User: How can a minibinder fit a surface of helices and loops where oily side chains lie among charged ones? The target is UniProt O13629.

Target sequence: MLEAVTNPKSSLATFSKQLNGLLQAKVVVCKSVNPYFNLALENYLYENSTAKHCLLLYTNSPSVIIGRNQNPWVEANVKLCRDNFVNIIRRKSGGGTVFHDFGNLNYSVLMNREEFSHTENASIMIQALRNLGVHARLNQRHDIVLAQSQRKISGSAYKISRNRCYHHGTMLLNSDLEGVREYLRSPSTGILSKGVSSTRSPVSNTKLLKAEFIKQVISCFLLHKSHSTTTKPLSKPRASSKRLYDIEPKSVITLEQNDLLGVPSILKAVNELQSWEWTFGQTPSFKQHLESTELSVSMDISVVHGRLEKVIFSTPNATLEHELSSIPWTGLCYESGFANTFLISGIHSKEAISILKWISDSI

Starting binder: DPEEKAWELAEKAFELLRKGDFDEAVRMLQDAIQTARDIGDKEMQAVALSALGLAYERLGDLQRAMDYLEQAIRVAEQTNDERLIELIKYALEWVKKEQ

Computed backbone of the complex, before any changes:
């Protein structure tokens, strides 16, 4: 733990051996609930793992994960997330918005491109579910659904490049399905955005214990991949699935965030994912139109890289319009309550104060 | 002039806060608050405390945000600036709103 401080050479040799073991592992179970670390780790294994197939399992603390080209102010209630310690994270891949919490398990299978199959990993998950008494099937959209209710319990996505790919998804075990609706319901009005929109499906929990599901997934994964050189279907050894996990214990690594503090590329990726400039600043440019009939004013906002680019007021009162336009709007972060600092830090007419309050209540 | 420098520091801190430079804004506001105490400028002290409260709201620390805004109100009530008192009270109620 503090060995590197007292004996750097010994700690470096131990760390290098642990890192080499990680890059050869067939299964990595990550204990961190830090979504920034877990997403950075997935990309690190995707780029550097030498295993033919690598299964990564992790859980995130409550998080809204948006796609590369999405608008977080359209896809989520940003202030509600912040006020309830729900992370908002822009991932590096495209696609729609998802919610993660302690009640779901994330799985990622990393492989060479020639090994890609959109149904193979789903069949592994379905077998693990069946071994635990959950009857599920793959639907035409490649979601895993409960056989009786047809409600979605697992969705997935793919990242495919020239040489590597991963198939990752979520398995809903005991997630807060009611909370998902509130965090993903944007309060914003008047936004004109070119960002990618999300598509939502009815969902359900499997109610499985996470530890038992992890054991079954690992067992089914290792059995399936040990037979991958043949076309034979896996046998039905439900009573022996735990035994297969026990056969290959050295190829399964349990990882904590502190084990990788010395990996510069992971630290760099975590810092980038945590930055405001990545999550909010990479938002495609958008516009917003707001009106108040009570105050006889409209406001048009242009937002570039998450910051106000241009703000135009329209009101019959030309003196008021000039006063509002003299406020230095350009460059300010687009977020709830940004007008409050102008209320306190200046002398404004009563009419301008009313409009600044209206802005604070509307954005 | 110490009083003029203190107000310039507060105005710079508001600019940083609006542009999202919260750590630097907080440090600058702490200096502004101490300067205001040293010279007896209650209006500046209330304004700087209010800005610090808004900075913590932006950082997601609602308890500190409310604590600093409440401190700002108490200081502002010593100034007879009724407009400042009302605006700080508005900011506190805005911070207290649930989404």
């Amino acid at each position: 733990m503090l060995e590197a401080v007292t004996n750097p050479k010994s700690s470096l040799a131990t760390f290098s051996k642990q890192l080499n073991g990680l890059l050869q592992a067939k299964v990595v179970v990550c204990k961190s609930v830090n979504p920034y670390f877990n997403l950075a780790l997935e990309n690190y294994l995707y780029e550097n793992s030498t295993a033919k197939h690598c299964l990564l399992l992790y859980t995130n603390s409550p998080s809204v994960i948006i796609g590369r080209n999405q608008n977080p102010w359209v896809e989520a209630n940003v202030k509600l997330c912040r006020d309830n310690f729900v992370n908002i994270i822009r991932r590096k891949s495209g696609g729609g918005t998802v919610f993660h919490d302690f009640g779901n398990l994330n799985y990622s299978v990393l492989m060479n491109r020639e090994e890609f199959s959109h149904t193979e990993n789903a069949s592994i998950m379905i077998q693990a579910l069946r071994n635990l008494g959950v009857h599920a099937r793959l639907n035409q959209r490649h979601d895993i659904v409960l056989a009786q209710s047809q409600r979605k319990i697992s969705g997935s996505a793919y990242k495919i490049s020239r040489n590597r790919c991963y198939h990752h998804g979520t398995m809903l075990l005991n997630s807060d399905l009611e909370g998902v609706r509130e965090y993903l319901r944007s309060p914003s009005t008047g936004i004109l955005s070119k960002g990618v929109s999300s598509t939502r499906s009815p969902v359900s929990n499997t109610k499985l214990l996470k530890a038992e599901f992890i054991k079954q997934v690992i067992s089914c994964f290792l059995l399936h991949k040990s037979h991958s050189t043949t076309t034979k279907p896996l046998s039905k050894p439900r009573a022996s699935s735990k035994r297969l996990y026990d056969i290959e214990p050295k190829s399964v690594i349990t990882l904590e965030q502190n084990d990788l503090l010395g990996v510069p590329s992971i630290l760099k990726a975590v810092n980038e994912l945590q930055s405001w400039e990545w999550t909010f600043g990479q938002t495609p440019s958008f516009k917003q139109h707001l009106e108040s009939t009570e105050l006889s004013v409209s406001m048009d906002i242009s937002v570039v890289h998450g910051r106000l680019e241009k703000v135009i007021f329209s009101t019959p009162n030309a003196t008021l319009e000039h006063e509002l336009s003299s406020i230095p709007w350009t460059g300010l972060c687009y977020e709830s309550g940004f007008a409050n600092t102008f209320l306190i830090s200046g002398i404004h007419s009563k009419e301008a104060i009313s409009i600044l309050k209206w802005i604070s209540d509307s954005i | 002039d110490p009083e003029e420098k203190a107000w310039e520091l507060a105005e710079k801190a508001f600019e940083l806060l609006r542009k999202g430079d919260f750590d630097e804004a907080v440090r600058m506001l702490q200096d502004a608050i101490q300067t205001a105490r040293d010279i007896g400028d209650k209006e500046m002290q209330a304004v700087a405390l209010s800005a610090l409260g808004l900075a913590y709201e932006r950082l997601g620390d609602l308890q500190r945000a409310m604590d600093y805004l409440e401190q700002a109100i108490r200081v502002a009530e010593q100034t007879n600036d009724e407009r400042l008192i009302e605006l700080i009270k508005y900011a506190l109620e805005w911070v207290k709103k649930e989404q």

Expert: It must cover the nonpolar patches while leaving polar groups with water or a partner. Everything said here about structures and binding comes from computational prediction, not measurement. Each round is compared with the best design so far, the parent sequence.

User: What does glutamate in place of the binder's Lys19 do?

Expert: The design ranks far lower. In helix 1, the Lys19 backbone hydrogen-bonds to target Arg307. The mutant cannot be placed reliably on the target, so contacts offer no explanation.

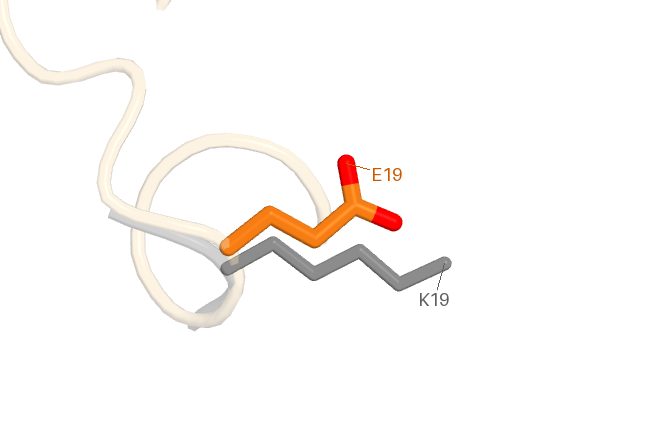
Glutamate (orange) in place of Lys19 (gray), with the old binder overlaid on the new pose and no target residues (blue elsewhere) near enough to draw. Dashes in these pictures mark polar contacts in a single prediction; the description keeps to bonds found in a majority of the models.

User: And leucine in place of Trp7, tyrosine in place of Glu11 and tryptophan in place of Arg83?

Expert: That combination comes out behind. In helix 5, position 83 trades a hydrogen bond to the target's His348 backbone for packing against its Lys350 and Ile353. Tyr11 grazes target Ile347, and position 7 still has no lasting contact. No single mutation can be blamed.

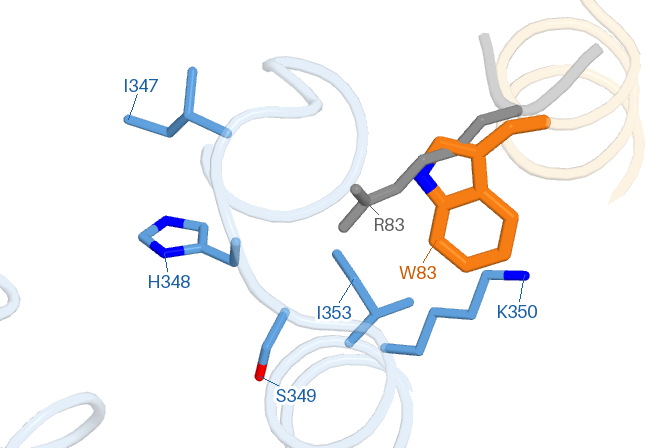
Tryptophan in place of Arg83, near target His348, Lys350 and Ile353.

User: What about tyrosine in place of Arg83, alone?

Expert: The modelled interaction gets weaker. The ring rests on target Ile353, but the bond to His348 again disappears, suggesting that aromatic packing does not make up for arginine's hydrogen bond.

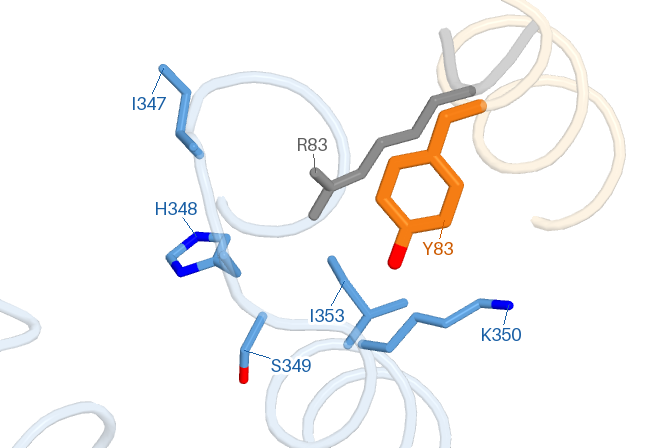
Tyrosine in place of Arg83, near target His348 and Ile353.

User: Methionine in place of Arg18, with alanine in place of Ser50?

Expert: This pair ranks far lower. Methionine still lies against target Leu332, Thr341 and Phe342 and adds Phe338, but hydrogen bonds to target Cys333, Thr341 and Ser345 vanish. In helix 3, Ala50 only brushes target Ile344, where serine packs. Binder Phe14 and Leu17 also leave Thr341, so helix 1 may sit less securely.

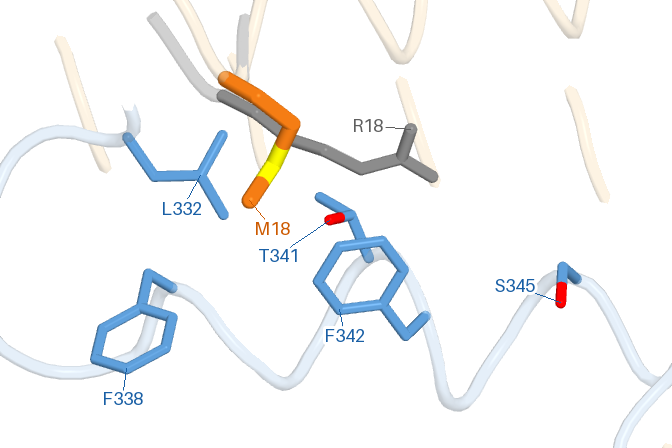
Methionine in place of Arg18, near target Leu332, Thr341 and Phe342.

User: Tyrosine in place of Phe22?

Expert: It comes out ahead and becomes the parent sequence. Phenylalanine in helix 2 hardly reaches target Glu335, whereas tyrosine hydrogen-bonds to it. Pairing a hydroxyl with this acidic residue plausibly explains the gain, although binder Arg58 stops packing there.

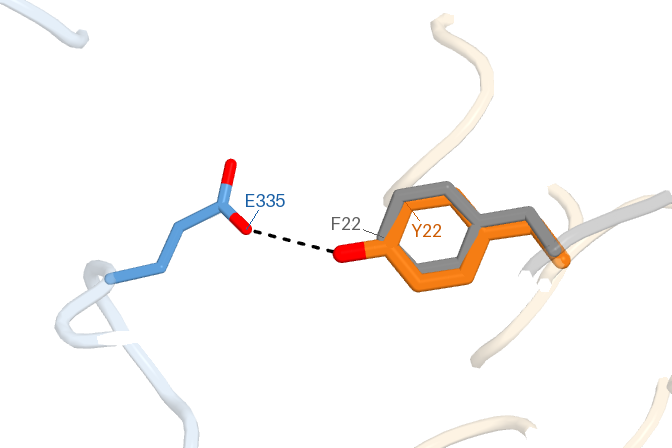
Tyrosine in place of Phe22, beside target Glu335.

User: Tryptophan in place of Leu17, with phenylalanine in place of Tyr22?

Expert: The modelled interaction gets much weaker. Tryptophan meets target Thr341 as leucine does, but binder Arg18 loses its bonds to the target backbone at Cys333 and Thr341. Position 22 also loses its bond to target Glu335. The bulky ring may disturb helix 1, though the two effects cannot be separated.

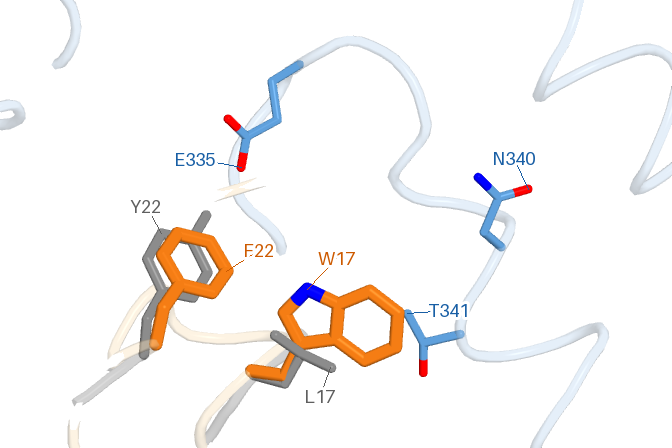
Tryptophan in place of Leu17 and phenylalanine in place of Tyr22, near target Glu335 and Thr341.

User: Phenylalanine in place of both Tyr22 and Leu87, plus leucine in place of Ser50?

Expert: The design falls far behind, with no dependable binding pose. In the parent sequence, Tyr22, Ser50 and Leu87 meet target Glu335, Ile344 and Leu343, respectively. Crowding by larger side chains is possible, but only a guess.

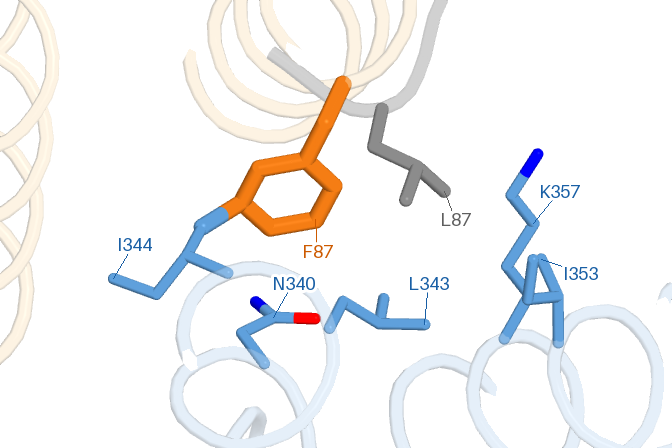
Phenylalanine in place of Leu87, with target Leu343, Ile344 and Ile353.

User: Suppose a round puts arginine in place of Trp7, leucine in place of Ala10, methionine in place of Leu17, phenylalanine in place of Tyr22 and valine in place of Ala91?

Expert: It ranks slightly higher, and all five carry forward. Val91 in helix 5 lightly touches target Asn340, Leu343 and Ile344, where alanine grazes only Ile344, and binder Leu87 gains target Ile353. Positions 7 and 10 make no steady contact. Meanwhile, Met17 only skims target Thr341, and binder positions 18 and 22 lose hydrogen bonds, so the contacts do not clearly explain the small gain.

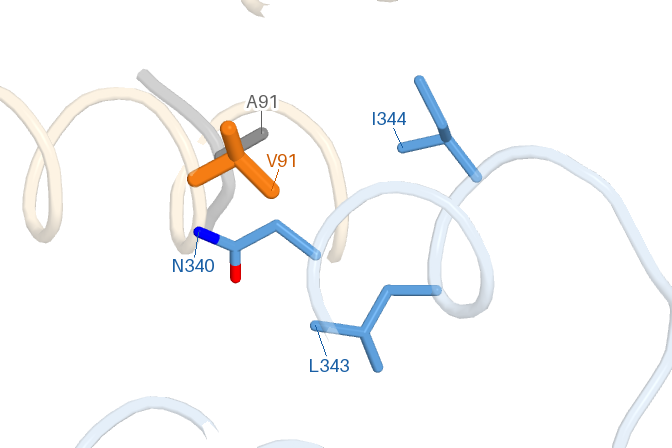
Valine in place of Ala91, near target Asn340, Leu343 and Ile344.

User: Arginine in place of Glu93?

Expert: The ranking is about level, so the parent sequence stays. Neither side chain steadily engages the target from this helix 5 position, probably why reversing the charge matters little.

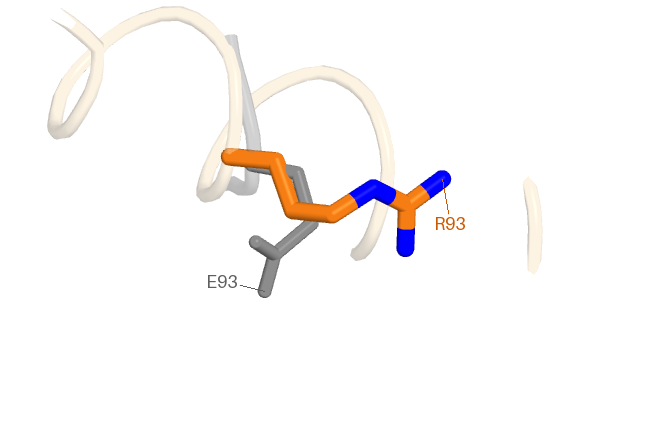
Arginine in place of Glu93, with no target residue near enough to draw.

User: Alanine in place of Ser50, phenylalanine in place of Leu84 and leucine in place of Val91?

Expert: The prediction is roughly a tie, and none is kept. Leu91 settles against target Asn340, Phe84 newly reaches target Ile344, and Ala50 keeps serine's contact there. The added packing brings no evident benefit.

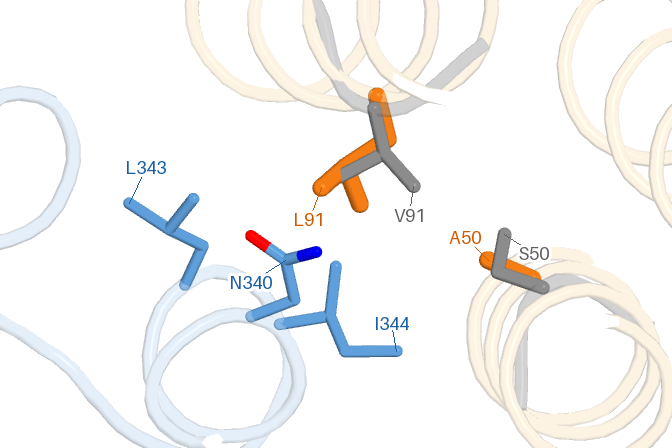
Leucine in place of Val91 and alanine in place of Ser50, near target Asn340, Leu343 and Ile344.

User: Alanine in place of Ser50 and leucine in place of Val91 again, now with tyrosine in place of Phe22?

Expert: The modelled interaction gets stronger, giving a new parent sequence. Tyr22 regains its bond to target Glu335, and Leu91 lies against target Asn340 and Ile344, while Ala50 eases off Ile344. Binder Arg58 adds a bond to the target's Ser336 backbone. Tyrosine is a likely contributor, but this design also differs from the previous round's by keeping Leu84.

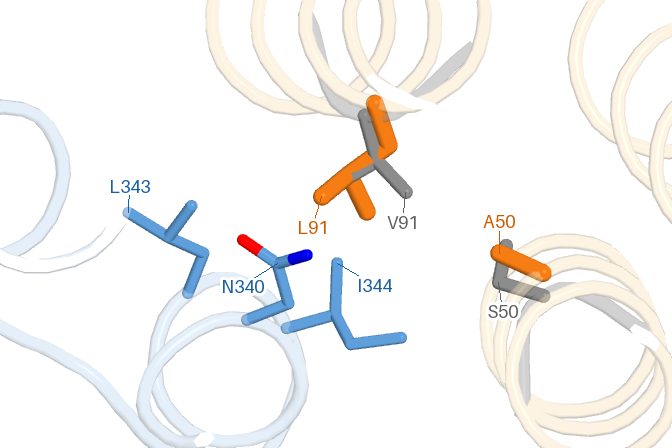
Leucine in place of Val91 and alanine in place of Ser50, beside target Asn340 and Ile344.

User: Phenylalanine in place of Tyr22, with tyrosine in place of Arg58?

Expert: It ranks about the same and is set aside. Target Glu335 loses both Tyr22's hydrogen bond and Arg58's salt bridge. From helix 3, Tyr58 instead rests on target Gly337 and bonds to its backbone. That, and removing a positive charge near target Arg82, may compensate.

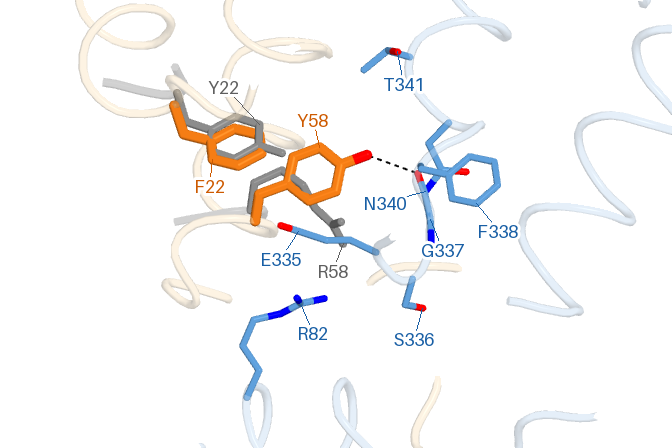
Tyrosine in place of Arg58 and phenylalanine in place of Tyr22, near target Arg82, Glu335 and Gly337.

User: Tyrosine in place of Glu11, with phenylalanine in place of Tyr22?

Expert: This comes out about even, leaving the parent sequence in place. Position 11 has no stable contact either way. Position 22 loses its bond to target Glu335, perhaps offset by new bonds from binder Arg18 to the target backbone at Pro328 and Thr330.

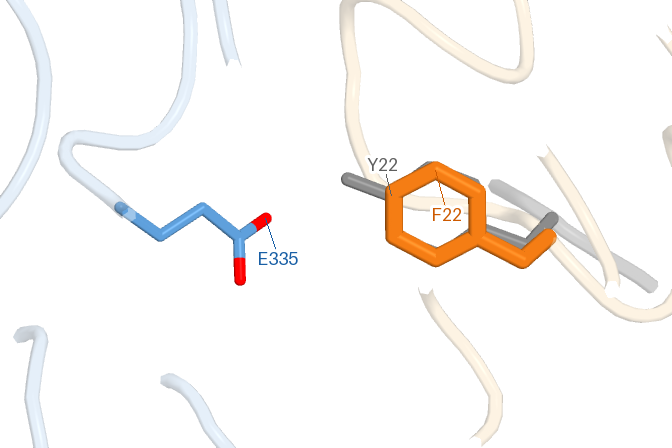
Phenylalanine in place of Tyr22, beside target Glu335.

User: Methionine in place of Arg18, with phenylalanine in place of Tyr22?

Expert: The modelled interaction hardly changes, and neither mutation is kept. Methionine retains packing against target Leu332 and Phe342, though not Pro328, and Phe22 merely grazes target Glu335. Arg18 already lacks its original hydrogen bonds in this parent sequence, which may make it easier to replace.

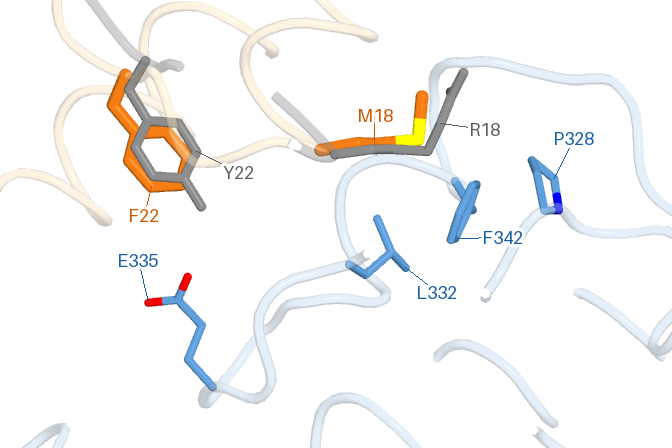
Methionine in place of Arg18 and phenylalanine in place of Tyr22, near target Leu332, Glu335 and Phe342.

User: Which design is best overall?

Expert: The one carrying Arg7, Leu10, Met17, Tyr22, Ala50 and Leu91. It ranks far higher than the start, with a confidently predicted interface.

Its sequence: DPEEKARELLEKAFELMRKGDYDEAVRMLQDAIQTARDIGDKEMQAVALAALGLAYERLGDLQRAMDYLEQAIRVAEQTNDERLIELIKYLLEWVKKEQ

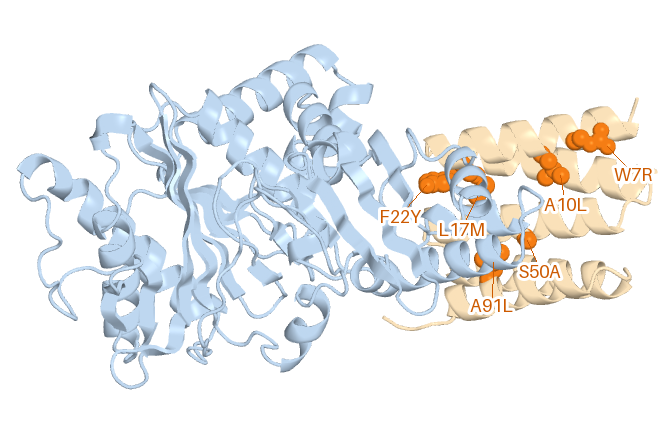
The whole complex, with the target pale blue, the binder pale orange and side chains that differ from the start as orange spheres.

User: What does this target want from a binder?

Expert: The predictions favor nonpolar packing bordered by polar partners. Binder Phe14, Met17, Val47, Leu54, Leu87 and Leu91 cover the target helix spanning Asn340 to Ile344. The binder's aromatic Tyr90 and Trp94, never varied, add packing and bonds to the target backbone.

Among polar residues, they favor arginine over aromatics at binder position 83, facing target His348, and tyrosine at 22, facing target Glu335, although several combinations tolerate phenylalanine there. Position 58 accepts arginine or, in one pairing, tyrosine. Position 18 suits a long side chain against target Leu332 and Phe342, seemingly arginine where its hydrogen bonds form.

They disfavor glutamate at binder position 19. Extra bulk as Trp17, Leu50 or Phe87 also looks risky, though each appears only alongside other mutations.